# Mutating an antibody Fv against a Burkholderia DUF2844 protein

The target was the DUF2844 domain-containing protein of Burkholderia pyrrocinia.

Target sequence: MRISYLCRAAIIAVLAHASASHAHLGGNVSSVNTDQSVLRATRMTESAQRYTIHQMTLPRGTLVREYVSPAGVVFGVSWHGPVMPNLKQILGSYSTEAGNGAKAFREKYPGLGPVLVANSNLSMVTAGHMGGYVGHAFLRQSMPAGVTGRDIK

Starting heavy (HC) and light (LC) chains, each numbered sequentially: VH: QVQLVQSGAEVKKPGASVKVSCRASGYIAEFDIISWVRQAPGQGLEWMGWILINYDITDYSQKLQGRVTMTTDTSTNTVYMELRTLQSDDTAVYYCARIAFILRDGDVHLAMDVWGQGTTVTVSS VL: DVVMTQSPLSLPVTLGQPASISCRSSQSLKRKYGEPQLNWFQQGPGQSPRRLIYKVSNRASGVPDRFSGSGSGTDFTLKISRVEAEDVGVYYCMQTQYFPPTFGGGTKVEIK

Backbone model:
């Protein structure tokens, strides 16, 4: 009996770990511990009126903030610091859309200036140069009432 | 039509700080940027940095990094530029200027068009 | 930083005569797609700058057609076909293609 259930349990455990490791833009952060481990970060949690902030400090000092709605959805992320964070990790399934948008933007406006990616749902700004990187990304359709992109900083 | 209205002239002593305001009127697009540019007496234009009005995301010239801070008040669409630890060579006219990013047809378009009237800052003993 | 070099630094002109201002960048502004992000501004005495030309050759709203821009790569030119009294002031080129944005040193246009 349990060989088939063990295979299904392994698949379920893998899927559960994959779900728990989706503490990234658009994911559920009921367990932020997986992201903290992958990023090798120290973590603080702050509660605001309309969302919760999980701030992670990466080993080289970059701050990453994940903004979580009352429904448990990561609707926003921000970063500030000397080293670019792993954007593939923190943007999750939106990383391809953001990357394609950033490539298209840079072909139109080459250089080291800000990169803007925006559509009806995803908004991303990334900026910075030597010694300081800054940016944020958020999902317009997942934002709690009264929350704007300005809050994601 | 967007107009940029800056605060009045300032006289400061070395070591002080100055905070210049730039209020944007009219339509403000999501990604509109205010750049700050200064001009010392008899000199050309020097770019200082920019801020996204709606997001408080900034980038500063390396020369001024650590001495300049730009902030916004979205309730009044006002941008502030604060320059600290003033010296005599910071004497200049300080301009804010808009760089508009317009989302159109799923793409972002740059438009650069509007300058404030300038704010004279004099740093003297 | 991209250095923008203008010439001449001073340009006395007779009313009704043409004027030409050169701007050279320390790096090519050539792009795979689209036009270089090269702008021209005019600053009248005691005034803030105003944009004349964007993307090399496009006149900003309200700019007379006696102003024209041209160039590519590292070499750009602003022309005034017939100088009028209100054209006095300092003219600046500016690139916004590479961070940080940088200005030319200016060309002062004066009558006679």

Nothing was measured experimentally; all structures and binding effects were computational predictions.

## Design 1: HC D107G + LC R31L + LC Y98H

Once HC D107G + LC R31L + LC Y98H was introduced, the predicted interaction persisted about unaltered. HC G107 lost the salt bridge to target K108, and LC H98 no longer packed on target P110 and G111. LC L31 still met P110 but lost hydrogen bonding to the target backbone at E107 and K108. A new hydrogen bond from LC Q37 to the P110 backbone may have compensated. The starting sequence remained the working design.

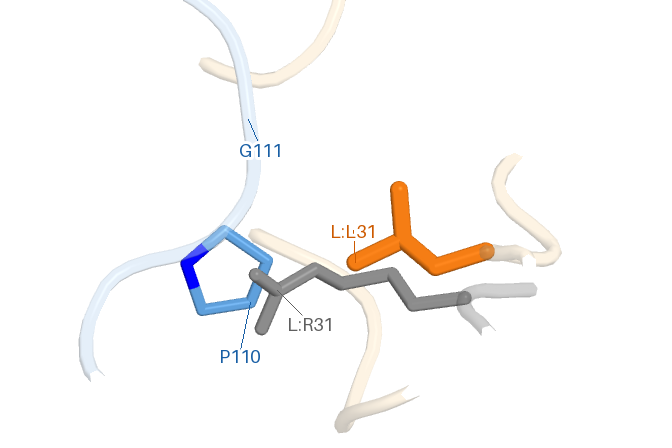
LC R31L near target P110 and G111, with the old side chain gray, the new orange and target residues blue. Here and below, any dashes link polar atoms that lie close in one sampled model; the text goes by what most predictions agree on, which may be fewer bonds.

## Design 2: HC L103R + HC H109F + LC Y33F

Benchmarked against the working design, HC L103R + HC H109F + LC Y33F ranked lower for predicted binding. The original residues only grazed target A118, Y109 and E107, respectively. The variant could not be placed reliably, so contacts did not explain the decline.

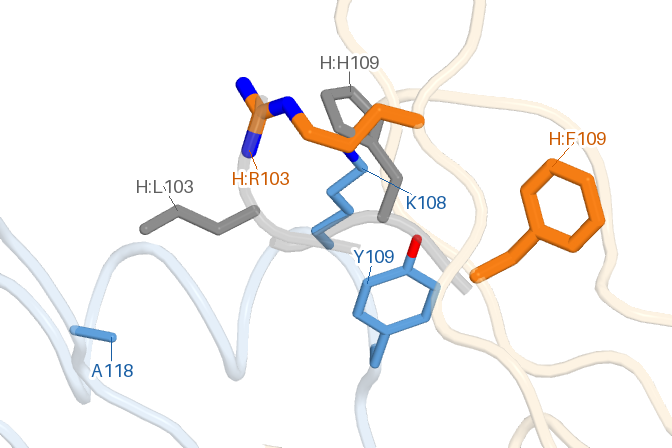
HC H109F and L103R, overlaid on the earlier pose, near target K108, Y109 and A118.

## Design 3: HC E30L + LC Y98K

With HC E30L + LC Y98K, engagement was predicted to fade sharply. No dependable pose emerged, but leucine could not preserve the salt bridge from HC E30 to target R140, and lysine replaced a ring that had rested on target P110 and G111. Either loss could have mattered.

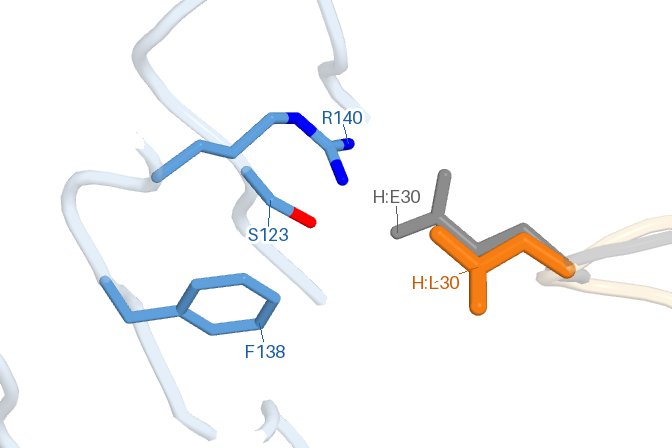
HC E30L, overlaid on the earlier pose, near target S123, F138 and R140.

## Design 4: HC F31S + HC D107P

Once HC F31S + HC D107P was introduced, the predicted interaction weakened greatly, and the pose became uncertain. HC F31 had covered target L116, A118 and V125, a nonpolar patch poorly suited to small, polar serine. Proline removed the charge paired with target K108 and may also have distorted CDR-H3.

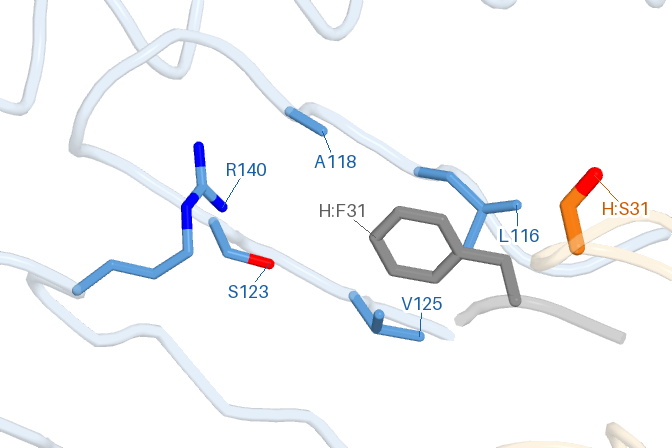
HC F31S near target L116, A118 and V125.

## Design 5: LC A60D + LC T96N + LC F99Y

Against the working design, LC A60D + LC T96N + LC F99Y ranked far higher for predicted binding and was carried forward. Where threonine had made no lasting contact, LC N96 packed against target L112 and formed a backbone-to-backbone hydrogen bond with it. LC Y99 kept its ring against target L112 and H129 and added a hydrogen bond to H129. Elsewhere, HC F101 reached target Y109 and LC Q37 reached target G111. LC D60 stayed off the target, suggesting that the CDR-L3 mutations mattered more, although none was tested alone.

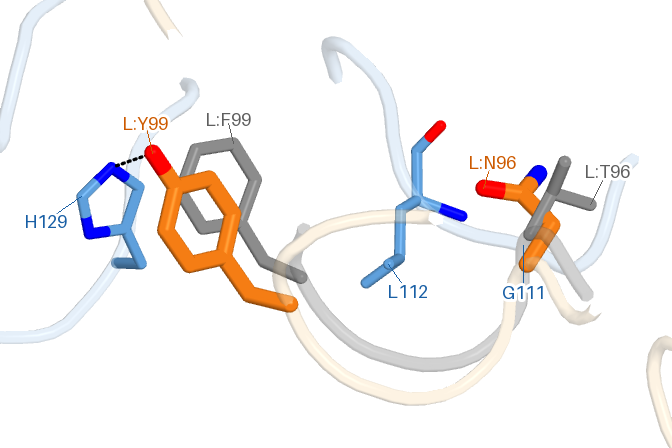
LC F99Y and T96N near target G111, L112 and H129.

## Design 6: HC W50V

The HC W50V variant's engagement was predicted to fade. Tryptophan had spanned target G113, P114 and A127, whereas valine made no stable contact. New packing by HC L52 and HC D59 apparently could not replace a broad ring over these small residues.

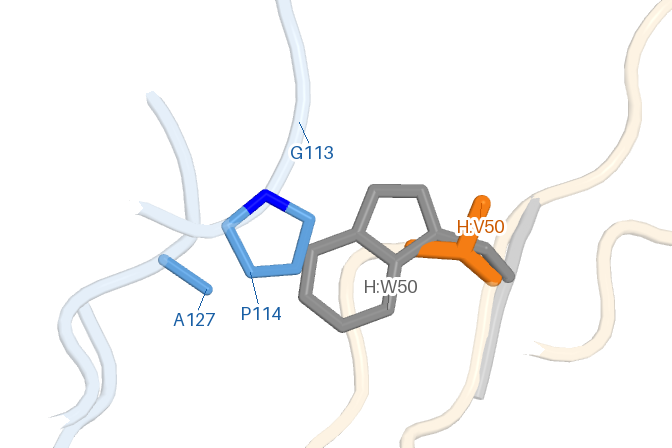
HC W50V near target G113, P114 and A127.

## Design 7: HC V108A

Once HC V108A was introduced, the modelled interaction weakened greatly. Valine had packed against target F105, with backbone hydrogen bonding to target K108 and Y109; alanine merely packed against Y109. HC D107 also lost its salt bridge, and HC L110 its hold on Y109. The branched side chain probably seated this whole stretch of CDR-H3.

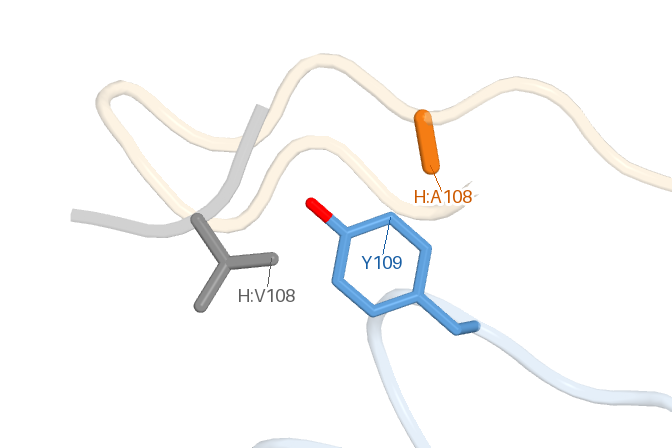
HC V108A beside target Y109.

## Design 8: HC D107I

HC D107I ranked higher for predicted binding and became the working design. Isoleucine gave up the salt bridge to target K108 and made no persistent contact itself. HC L103 gained packing on target N119, while LC N96 lost its backbone hydrogen bond. These changes did not clearly explain the gain, but the salt bridge appeared dispensable, as in design 1.

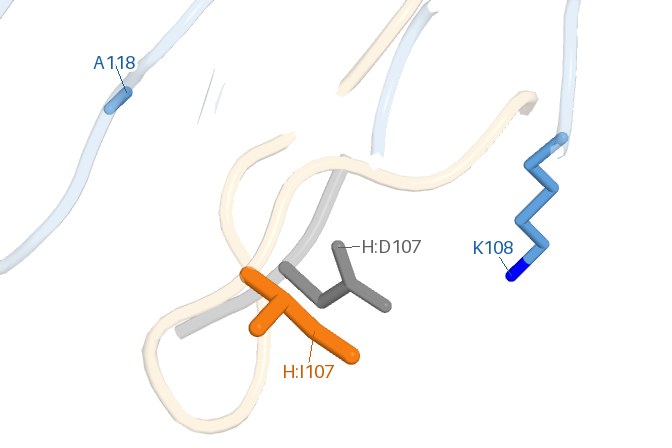
HC D107I near target K108 and A118.

## Design 9: HC F31W + LC R31H + LC Y99S

With HC F31W + LC R31H + LC Y99S, predicted engagement fell steeply. HC W31 covered the same patch as phenylalanine, and LC H31 packed against target P110. However, LC S99 lost the packing on target H129, and LC N96 no longer packed on target L112. Removing the tyrosine ring was a plausible cause, though not an isolated one.

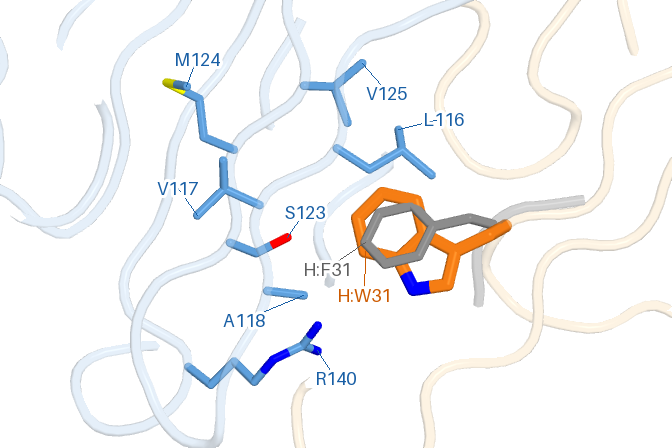
HC F31W near target L116, A118 and V125.

## Design 10: LC N96W

Once LC N96W was introduced, the computed interaction weakened greatly. Tryptophan kept the packing on target L112 and added hydrogen bonds to its backbone. Yet HC N54 lost its backbone hydrogen bond to target R150, and HC L103 left target A118 and N119. The bulky ring may have shifted the antibody at the heavy chain's expense.

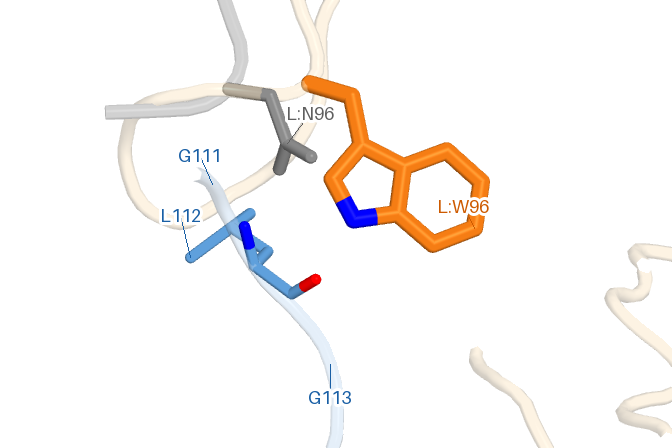
LC N96W near target G111, L112 and G113.

## Design 11: LC N96V

Compared with the working design, LC N96V ranked far lower for predicted binding. No reliable pose showed what replaced asparagine's packing on target L112. Since valine is small, excess bulk could not explain both this result and the last; asparagine's shape or polarity probably mattered.

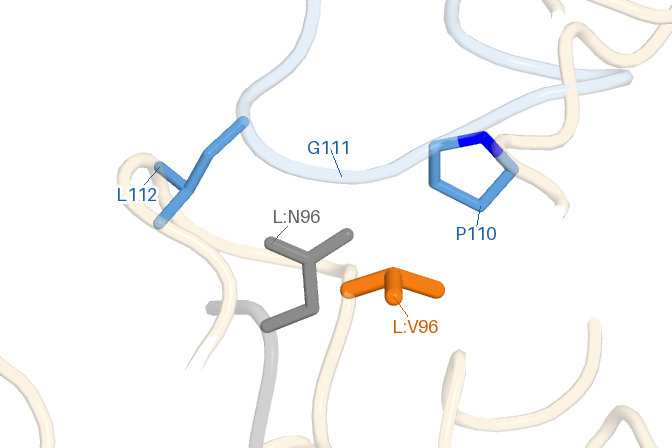
LC N96V, overlaid on the earlier pose, near target P110, G111 and L112.

## Design 12: HC I57Y + HC L110Y

With HC I57Y + HC L110Y, engagement was expected to fade sharply. HC I57 had fitted against target V125, V134 and H136, and HC L110 against target Y109. Larger, partly polar rings may have crowded either site, but the variant's placement was too uncertain to tell.

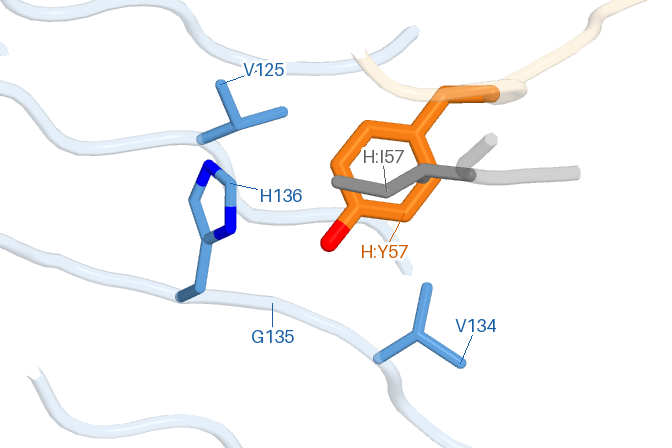
HC I57Y near target V125, V134 and H136.

## Design 13: HC T58W + HC H109Y + LC P101M

Once HC T58W + HC H109Y + LC P101M was introduced, the predicted interaction weakened greatly, leaving no trustworthy pose. Both HC residues had only brushed the target, whereas LC P101 had packed against target L112. Added bulk or the loss of proline's rigidity could have been responsible.

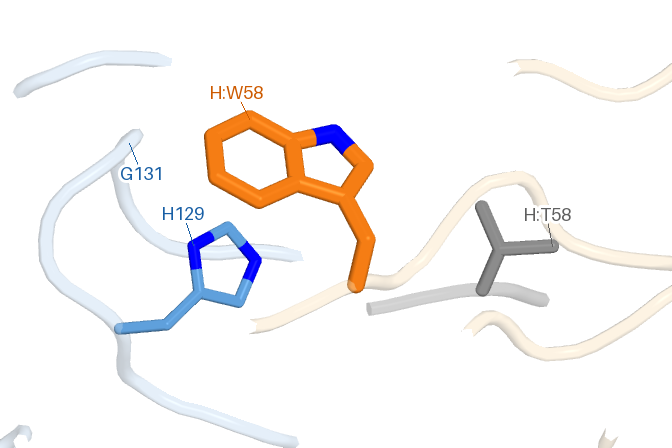
HC T58W near target H129 and G131.

## Design 14: HC Y55F + LC N96S

HC Y55F + LC N96S ranked below the working design for predicted binding. Phenylalanine retained tyrosine's packing on target V125, H136, F138 and G149, while LC S96 met target G111 instead of L112. Despite gains elsewhere, HC F31 lost target V125 and HC N54 lost its hydrogen bond to target R150. The two mutations' effects could not be separated.

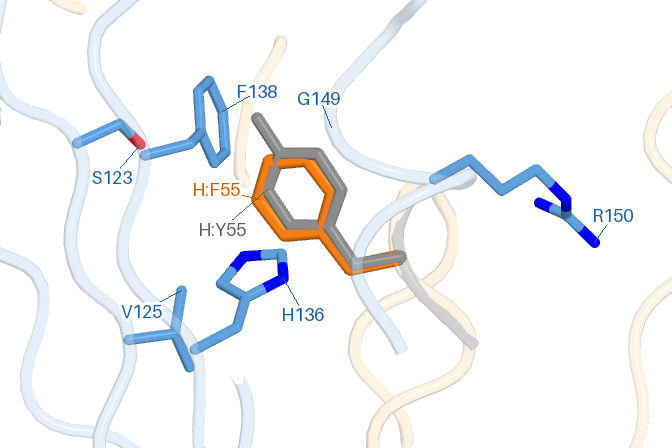
HC Y55F near target V125, H136, F138 and G149.

## Design 15: HC I53L + HC L103E

With HC I53L + HC L103E, engagement was predicted to intensify, and both mutations were kept. HC L53 preserved the backbone hydrogen bond to target R150, and HC E103 still packed on target A118 and N119. The gain therefore seemed indirect: HC V108 reached target V117, HC H109 hydrogen-bonded to target K108, and LC N96 recovered its backbone bond with target L112.

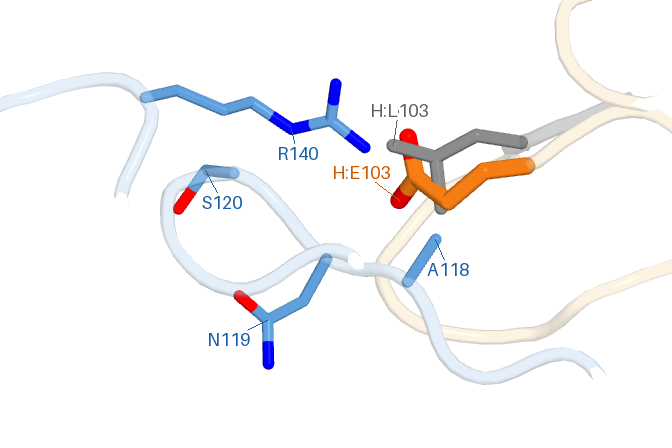
HC L103E near target A118, N119, S120 and R140.

## Design 16: HC Y55F + HC D59E + HC G106S

Once HC Y55F + HC D59E + HC G106S was introduced, the modelled interaction weakened greatly. HC F55 and HC E59 kept their predecessors' contacts, while HC S106 lost glycine's faint touch on target A118 and N119. Elsewhere, HC E30, L53 and D56 lost polar links to target S123, R150 and K153, respectively. Even conservative substitutions apparently disturbed the surrounding fit.

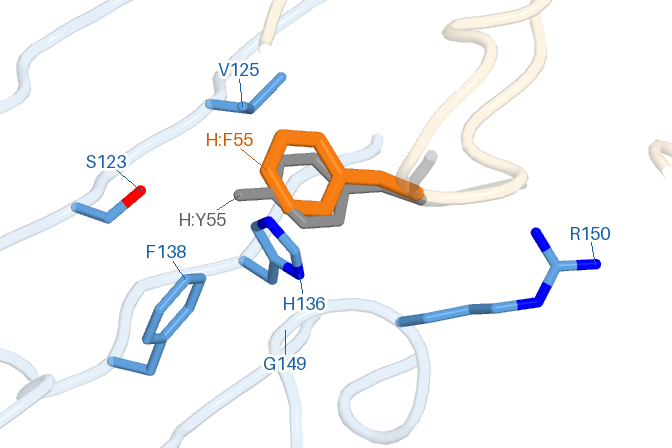
HC Y55F near target S123, H136, F138 and R150.

## Design 17: HC D56N

Benchmarked against the working design, HC D56N ranked about equally for predicted binding and was not adopted. Aspartate had formed salt bridges with target R150 and K153, whereas neutral asparagine scarcely reached R150. Those charge pairs perhaps contributed little because water competed for them.

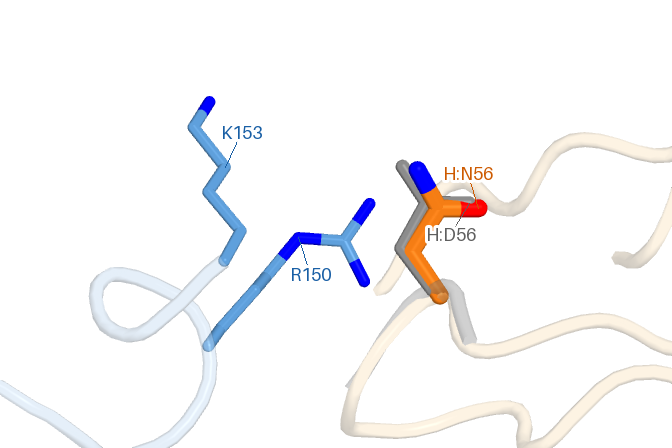
HC D56N near target R150 and K153.

## The final design and the target's preferences

Design 15 was best overall, ranking far above the start for predicted binding, with a confidently modelled interface. It carried HC I53L + L103E + D107I and LC A60D + T96N + F99Y.

Final sequence: VH: QVQLVQSGAEVKKPGASVKVSCRASGYIAEFDIISWVRQAPGQGLEWMGWILLNYDITDYSQKLQGRVTMTTDTSTNTVYMELRTLQSDDTAVYYCARIAFIERDGIVHLAMDVWGQGTTVTVSS VL: DVVMTQSPLSLPVTLGQPASISCRSSQSLKRKYGEPQLNWFQQGPGQSPRRLIYKVSNRDSGVPDRFSGSGSGTDFTLKISRVEAEDVGVYYCMQNQYYPPTFGGGTKVEIK

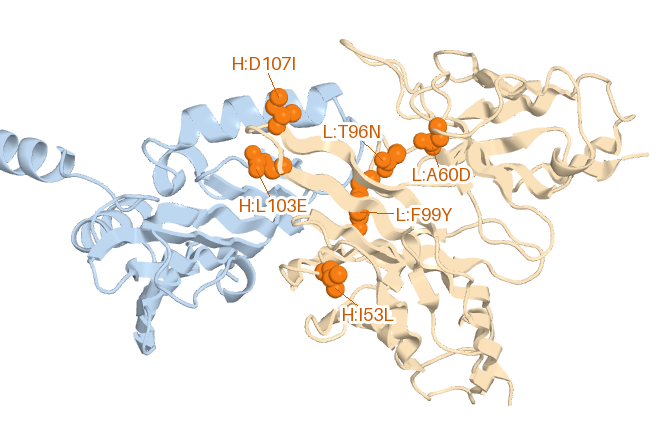
The final complex, with the target pale blue, the binder pale orange and mutated side chains as orange spheres.

The predictions favored nonpolar cover for the target's strands: aromatic rings at HC F31, W50 and Y55, and aliphatic side chains at HC L52 and I57. Around target F105 and Y109, they favored branched HC V108, supported by HC F101 and L110. Target L112 was best served by asparagine at LC 96, and target H129 by LC Y99 and HC D59, while acidic HC E30 paired with target R140. Single mutations supported HC W50, HC V108 and LC N96 most directly; the other preferences rested on contacts or combined mutations.

The predictions disfavored shrinking HC W50 or V108 and replacing LC N96, as well as combinations that removed the rings of HC F31 or LC Y99 or put tyrosines at HC 57 and 110. They did not require salt bridges at HC 56 or HC 107, and at the latter they preferred isoleucine to aspartate.